The target was a type IV restriction endonuclease Mrr domain-containing protein from Campylobacterota, or possibly one domain of it. Its binding site was a helical surface of mixed hydrophobic and charged side chains, together with an adjoining loop.

Target sequence: MKEIVDFVQEKKLVFKSFRPIEIKSLGSRKKIDIYLAVDLKKYYACIIHIKKKSKILTKEALELMVLHEKLELLNDSKIKKKYIYIQAPLCSKAKALMQENKWMVWHQPILSN

Starting antibody Fv: VH: QVQLQESGPGLVKPSETLSLTCTVSGFFESVVDRHWVRQAPGKGLEWLGVIEGSGSTNYNTPFTSRLTISVDTSKNQFSLKLSSVTAADTAVYYCARGLVIAILHWGQGTLVTVSS VL: EIVLTQSPDFQSVTPKEKVTITCRASQSVRTKLHWYQQKPDQSPKLLIKHASDLESGIPSRFSGSGSGTDFTLTINSLEAEDAATYYCQQYDDSRWTFGQGTKLEIK

Backbone model:
Amino acid sequence: MKEIVDFVQEKKLVFKSFRPIEIKSLGSRKKIDIYLAVDLKKYYACIIHIKKKSKILTKEALELMVLHEKLELLNDSKIKKKYIYIQAPLCSKAKALMQENKWMVWHQPILSN
Amino acid sequence: QVQLQESGPGLVKPSETLSLTCTVSGFFESVVDRHWVRQAPGKGLEWLGVIEGSGSTNYNTPFTSRLTISVDTSKNQFSLKLSSVTAADTAVYYCARGLVIAILHWGQGTLVTVSS
Amino acid sequence: EIVLTQSPDFQSVTPKEKVTITCRASQSVRTKLHWYQQKPDQSPKLLIKHASDLESGIPSRFSGSGSGTDFTLTINSLEAEDAATYYCQQYDDSRWTFGQGTKLEIK
């Protein structure tokens, strides 16, 4: 949570509320962080944070978009703002697919240690 | 770009089972919802049911005793079986897919006629 | 069962005019209503999600509004290619239902 909050502040996004969502409540076992936020204009935002070594392909991009729609059902509301912070290798087709579906994609490659 | 194509017999006899297969091309999609919708000649759309990525099914109430929707993930196919058909089951049958809340991609449709 | 009733069933329209199609639900569906377009001899196509959210690639002359039981699809400057049948569909219930359709033809 702290890492994603620091990153969101770096991008100059301000939210009235920002809370983690238990991913199992969305019917998923993925090892990612997902958050529901409310911005200053009272619009909902979905924020996903992924940190892993394996490459994100188009199949996984579809799975992440499914999580957003399931969150809309759980929260019984439109969630128009969609943000994803990716710390993983990312396929260009997967990135394009998410951007075509109005996701704001922030990609930071993993540094070797 | 996802494409869906229905296949199966265009003529089925009354009391028999209507059986259709939808073949999906493009991206592999194990997590999406898969629907069947039909349209009788000159009539509107009728939702038959869905099989979710989880394997869970939800059938429209009039069809719960006659309808089976199943998936073959090894072939990227899903199927419809409708038992005990009558002339009232004559329609264009569409396979379709969506993420969760909407149908995004539709097949071309295939006419199935139930006649002696 | 949630019944969706569209009005009109049929309308003959002139290009460049504004067209309004209504959909009334037998009970509230909140904003959980979509609009589909079906051109002659073609499969349906999603136009509008969530009552008002225009789908990607759909011309801006299409718009949707409403909530609860009363919904409207508007075409602000009709084009010849808009000759089609339009369906509303609700997903507020696990049993999805479509309206009976509204057919638009060009004069």

Residues are numbered sequentially along each chain, not by an antibody scheme, and those labelled heavy or light belong to the binder. Every structure and binding outcome here was computed, and nothing was measured.

In the starting design, which served as the first lead, heavy CDR-H3 lay across target M65, V66, E69, K70 and L73, while CDR-H1 reached target K59 and E63. The light chain met target loop residues D76 and K78 with complementary charges.

## Candidate 1: heavy L99M and I101Y

In the variant with heavy L99M and I101Y, predicted recognition of the target was far poorer than in the current lead. Heavy L99 had rested against target M65, V66 and E69, and heavy I101 against target E69 and L73. The variant could not be placed reliably, and neither substitution could be blamed individually.

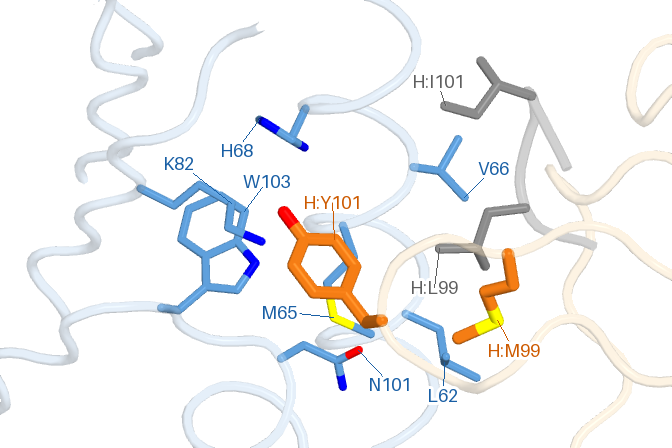
Heavy L99M and I101Y laid onto the lead's pose, with old side chains gray, new ones orange and target residues, including M65 and V66, blue. These views use one predicted model apiece and draw its polar contacts as dashes; the text counts only contacts that most of the models share.

## Candidate 2: light K32D and Y91L

In terms of modelled binding, light K32D with Y91L was a large step backward. Light K32 had formed a salt bridge with target D76, while light Y91 only grazed target L73. No dependable pose emerged. Repulsion between aspartates was a plausible cause, though the substitutions were not separated.

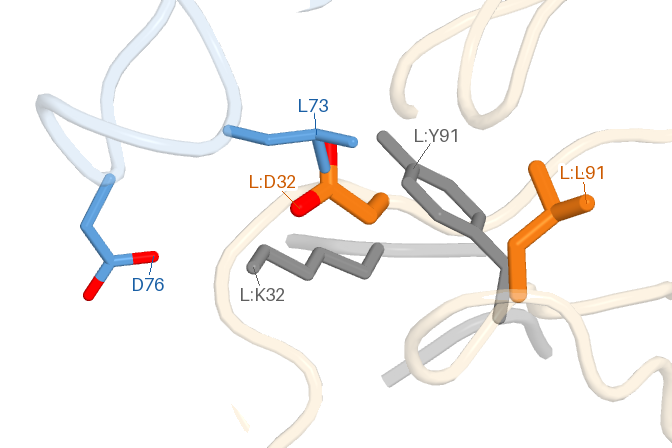
Light K32D and Y91L overlaid on the lead's pose beside target L73 and D76.

## Candidate 3: heavy I101K

By the model's reckoning, the heavy I101K variant was a far weaker binder than the current lead. The isoleucine had leaned on target E69 and L73, with a backbone hydrogen bond to the glutamate. The new pose was uncertain, but a full charge may have been costly against the target leucine, despite the acids nearby.

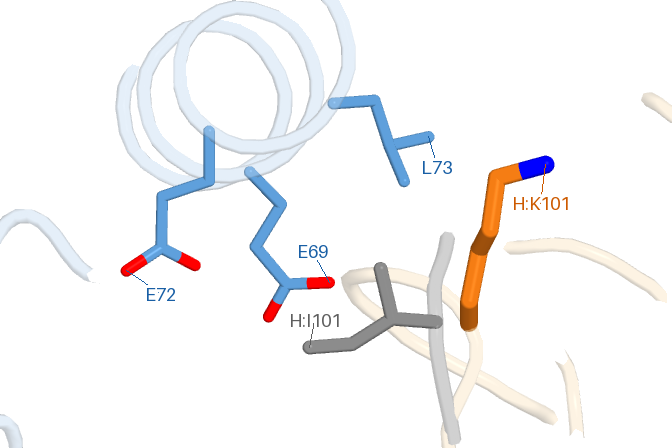
Heavy I101K laid onto the lead's pose with target E69, E72 and L73.

## Candidate 4: heavy V100L and light R95H

Introduced together, heavy V100L and light R95H severely compromised predicted affinity. Heavy V100 had sat among target E69, K70 and L73, whereas light R95 had no lasting contact. Leucine may have been too long for that space, but an unresolved pose and the accompanying substitution left this open.

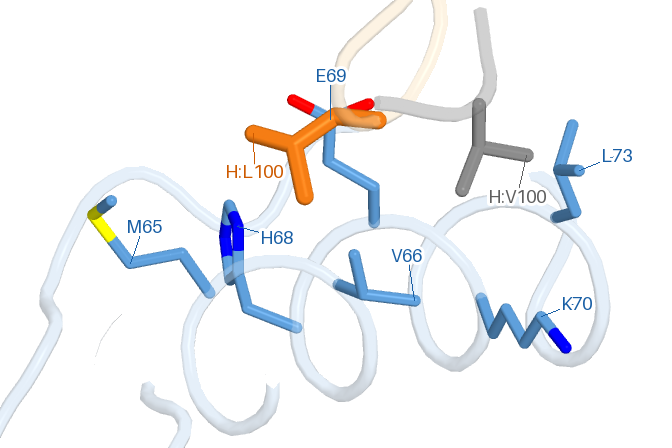
Heavy V100L superimposed on the lead's pose near target V66, E69, K70 and L73.

## Candidate 5: heavy I101L and light K32F

With heavy I101L and light K32F, computed recognition was much poorer than in the current lead. Leucine kept a hydrophobic group at the position that had faced target E69 and L73, but phenylalanine could not retain the salt bridge to target D76. No trustworthy pose showed which mattered.

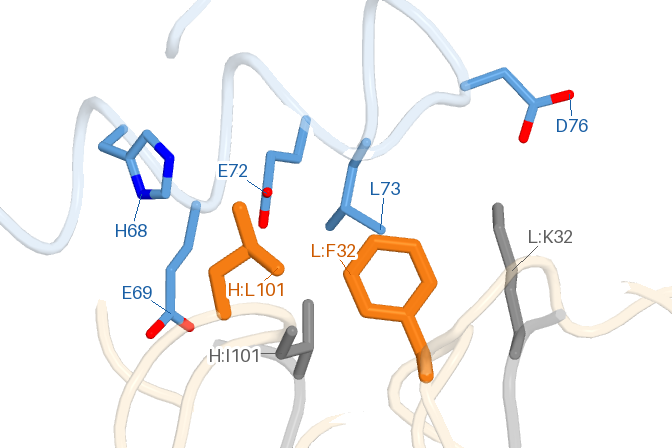
Heavy I101L and light K32F laid onto the lead's pose near target E69, L73 and D76.

## Candidate 6: light K32F

For predicted binding, light K32F alone was a major setback, again without a settled pose. It was therefore enough to account for the previous result. In this lead, the lysine's charge pairing with target D76 was apparently hard to spare.

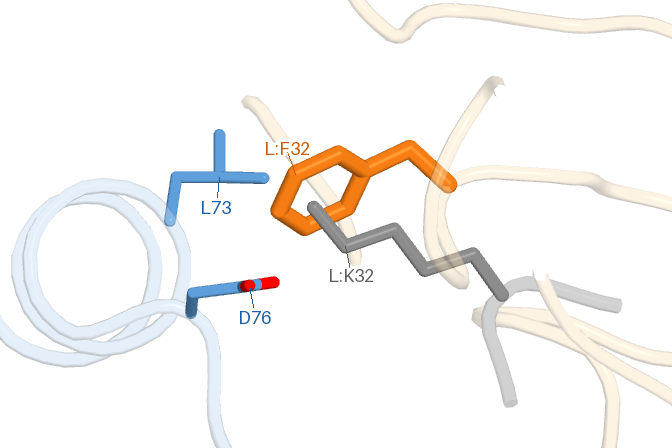
Light K32F with target L73 and D76.

## Candidate 7: light S52M

The model rated the light S52M variant a much weaker binder. This CDR-L2 serine had hydrogen-bonded to target K78. The variant's contacts could not be established, but a longer, nonpolar side chain was probably a poor partner for the lysine's charged tip.

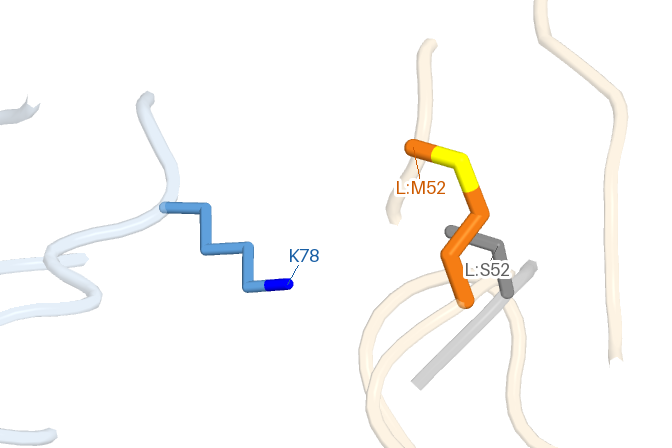
Light S52M with target K78.

## Candidate 8: heavy V31Y

Placed in CDR-H1, heavy V31Y sharply reduced expected affinity. The compact valine had nestled against target E63. Tyrosine may have crowded the helix, although no reliable pose confirmed this.

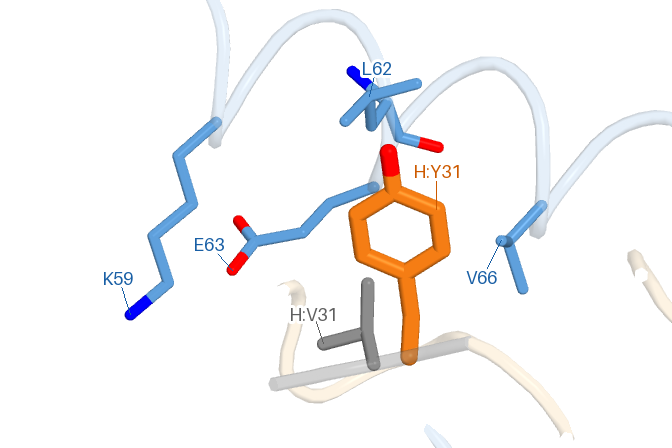
Heavy V31Y overlaid on the lead's pose with target K59, L62, E63 and V66.

## Candidate 9: heavy V100I and light K32F

In the variant with heavy V100I and light K32F, modelled recognition was far poorer, and the pose was indeterminate. The pair enlarged a side chain beside target E69, K70 and L73 and removed a charge facing target D76. Since light K32F had been damaging alone, little could be learned about the isoleucine. The starting design remained the current lead.

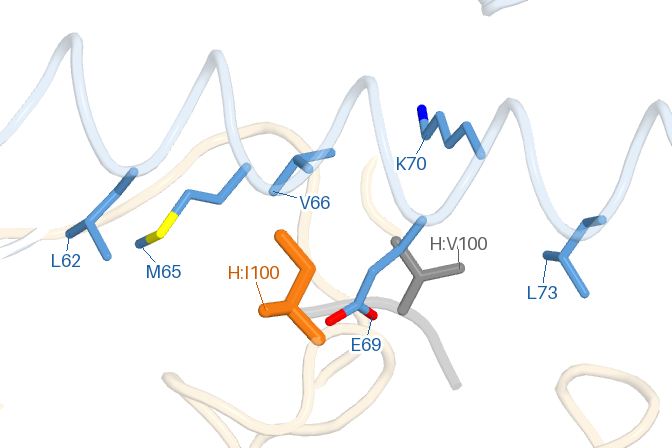
Heavy V100I laid onto the lead's pose near target V66, E69, K70 and L73.

## Candidate 10: heavy V32L and light D92R

In terms of predicted binding, heavy V32L with light D92R was an improvement over the current lead. In CDR-L3, light D92 had made no persistent contact, whereas arginine formed a salt bridge with target D76. Heavy position 32 had no steady contact before or after, though heavy V100 gained packing against target V66. The charge reversal offered the likelier explanation but was not tested alone. Both substitutions were carried forward.

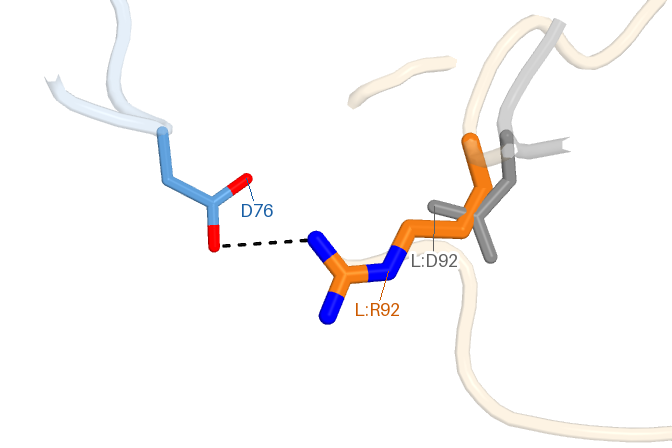
Light D92R with target D76.

## Candidate 11: light S52D

By the model's estimate, the light S52D variant was a stronger binder. In the current lead, the serine only brushed target K78, but aspartate formed a salt bridge with it, which probably explained the gain. Light D53 switched its salt bridge from target K78 to target K102, and light R30 gained a hydrogen bond to target S77. The substitution was kept.

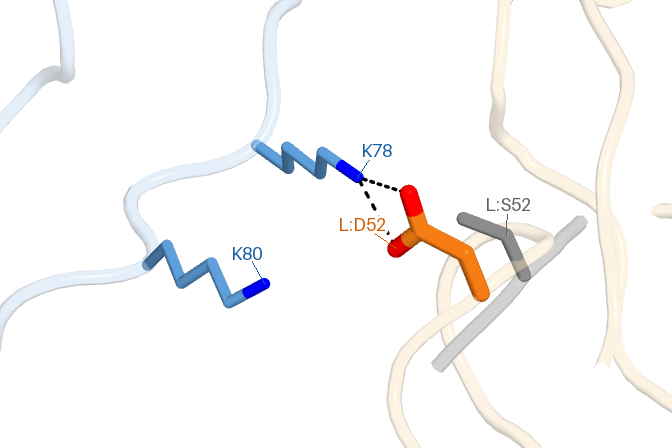
Light S52D with target K78 and K80.

## Candidate 12: light K32F and D93G

Introduced into the current lead, light K32F and D93G greatly improved computed affinity. The lysine's salt bridge to target D76 gave way to an aromatic ring lying against target E72, L73, D76 and S77. Glycine just skimmed target L73, replacing an aspartate with no stable contact. Light H50 gained packing against target E72 and a backbone hydrogen bond with target K78. Light D53 returned from target K102 to K78, and light S56 lost its hydrogen bond to the backbone of target E100.

Unlike in candidate 6, light R92 was now present to pair with target D76, perhaps freeing light position 32 for packing. The glycine or the other retained substitutions may also have contributed. This variant became the current lead.

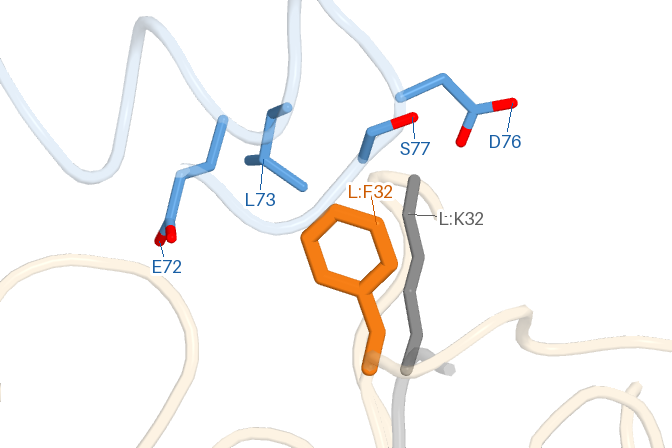
Light K32F with target E72, L73, D76 and S77.

## Candidate 13: heavy I101H

In the heavy I101H variant, predicted recognition was about equal to that of the current lead. Histidine preserved the backbone hydrogen bond to target E69 and the packing against target E69 and L73. It added a hydrogen bond to target E72, perhaps offset by the loss of a backbone hydrogen bond between light L54 and target K102. The substitution was not kept.

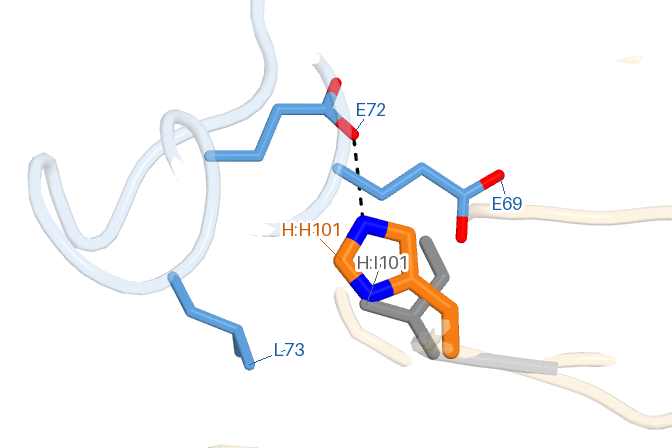
Heavy I101H with target E69, E72 and L73.

## Candidate 14: heavy L99I

For modelled binding, heavy L99I was a long step backward. Isoleucine still touched target M65, V66 and E69, but light F32 and H50 lost their packing against target E72, and light K49 lost its salt bridge to target E69. Branching nearer the backbone may have shifted how the whole Fv sat. Leucine was retained.

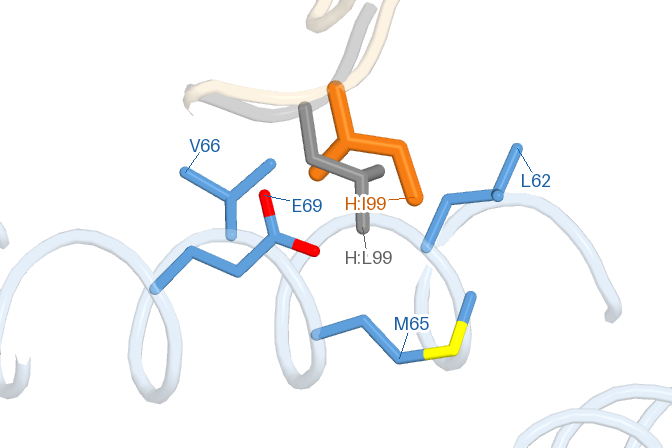
Heavy L99I with target L62, M65, V66 and E69.

## Candidate 15: heavy G98S and I101L

The model judged the variant with heavy G98S and I101L about as good a binder as the current lead. Neither glycine nor serine engaged the target consistently, and leucine reproduced isoleucine's contacts with target E69 and L73. The lead was unchanged.

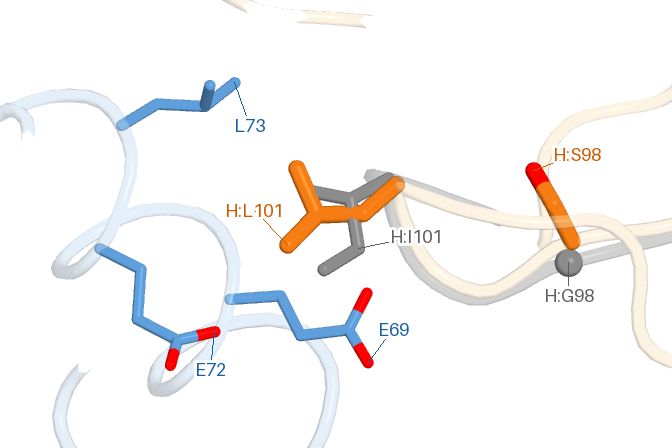
Heavy G98S and I101L with target E69, E72 and L73.

## Candidate 16: heavy I101L and light T31S

Together, heavy I101L and light T31S left expected affinity roughly conserved. Leucine again maintained the contacts with target E69 and L73, and serine, like threonine, scarcely reached target K78. Neither substitution was carried forward.

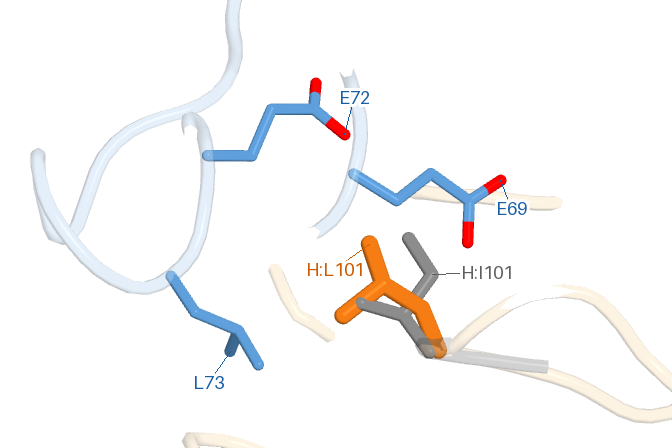
Heavy I101L with target E69, E72 and L73.

## The resulting design

The best design combined heavy V32L with light K32F, S52D, D92R and D93G. It had a confidently modelled interface and was predicted to bind far better than the start.

Its sequence: VH: QVQLQESGPGLVKPSETLSLTCTVSGFFESVLDRHWVRQAPGKGLEWLGVIEGSGSTNYNTPFTSRLTISVDTSKNQFSLKLSSVTAADTAVYYCARGLVIAILHWGQGTLVTVSS VL: EIVLTQSPDFQSVTPKEKVTITCRASQSVRTFLHWYQQKPDQSPKLLIKHADDLESGIPSRFSGSGSGTDFTLTINSLEAEDAATYYCQQYRGSRWTFGQGTKLEIK

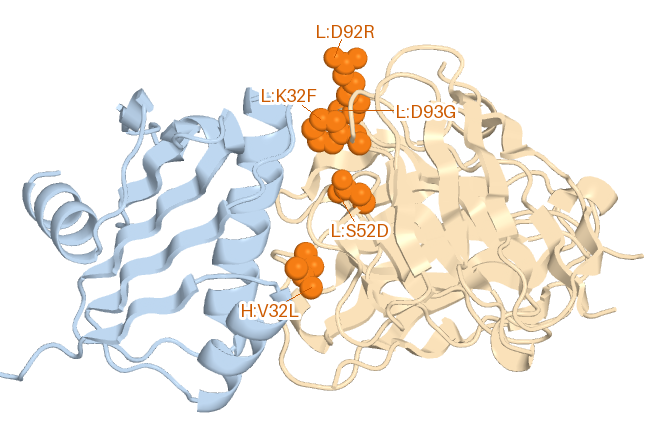
The whole final complex, with the target pale blue, the binder pale orange and side chains that differ from the start as orange spheres.

The predictions favored a hydrophobic CDR-H3 against target M65, V66 and L73, with the backbone of heavy positions 100 and 101 hydrogen-bonded to target E69. Leucine was preferred at heavy 99, and valine fared best at heavy 31 and 100, although the latter was never varied alone. Heavy 101 accepted isoleucine, leucine or histidine in the final background.

On the light chain, they favored complementary charges: arginine at 92 for target D76, aspartates at 52 and 53 for target K78, and the native-to-the-design lysine at 49 for target E69. Phenylalanine at light 32 was favored only in a design that also had light G93 and in which light R92 paired with target D76. The predictions argued against removing light K32 without such support, and against isoleucine at heavy 99, a bulky ring at heavy 31, lysine at heavy 101 and methionine at light 52.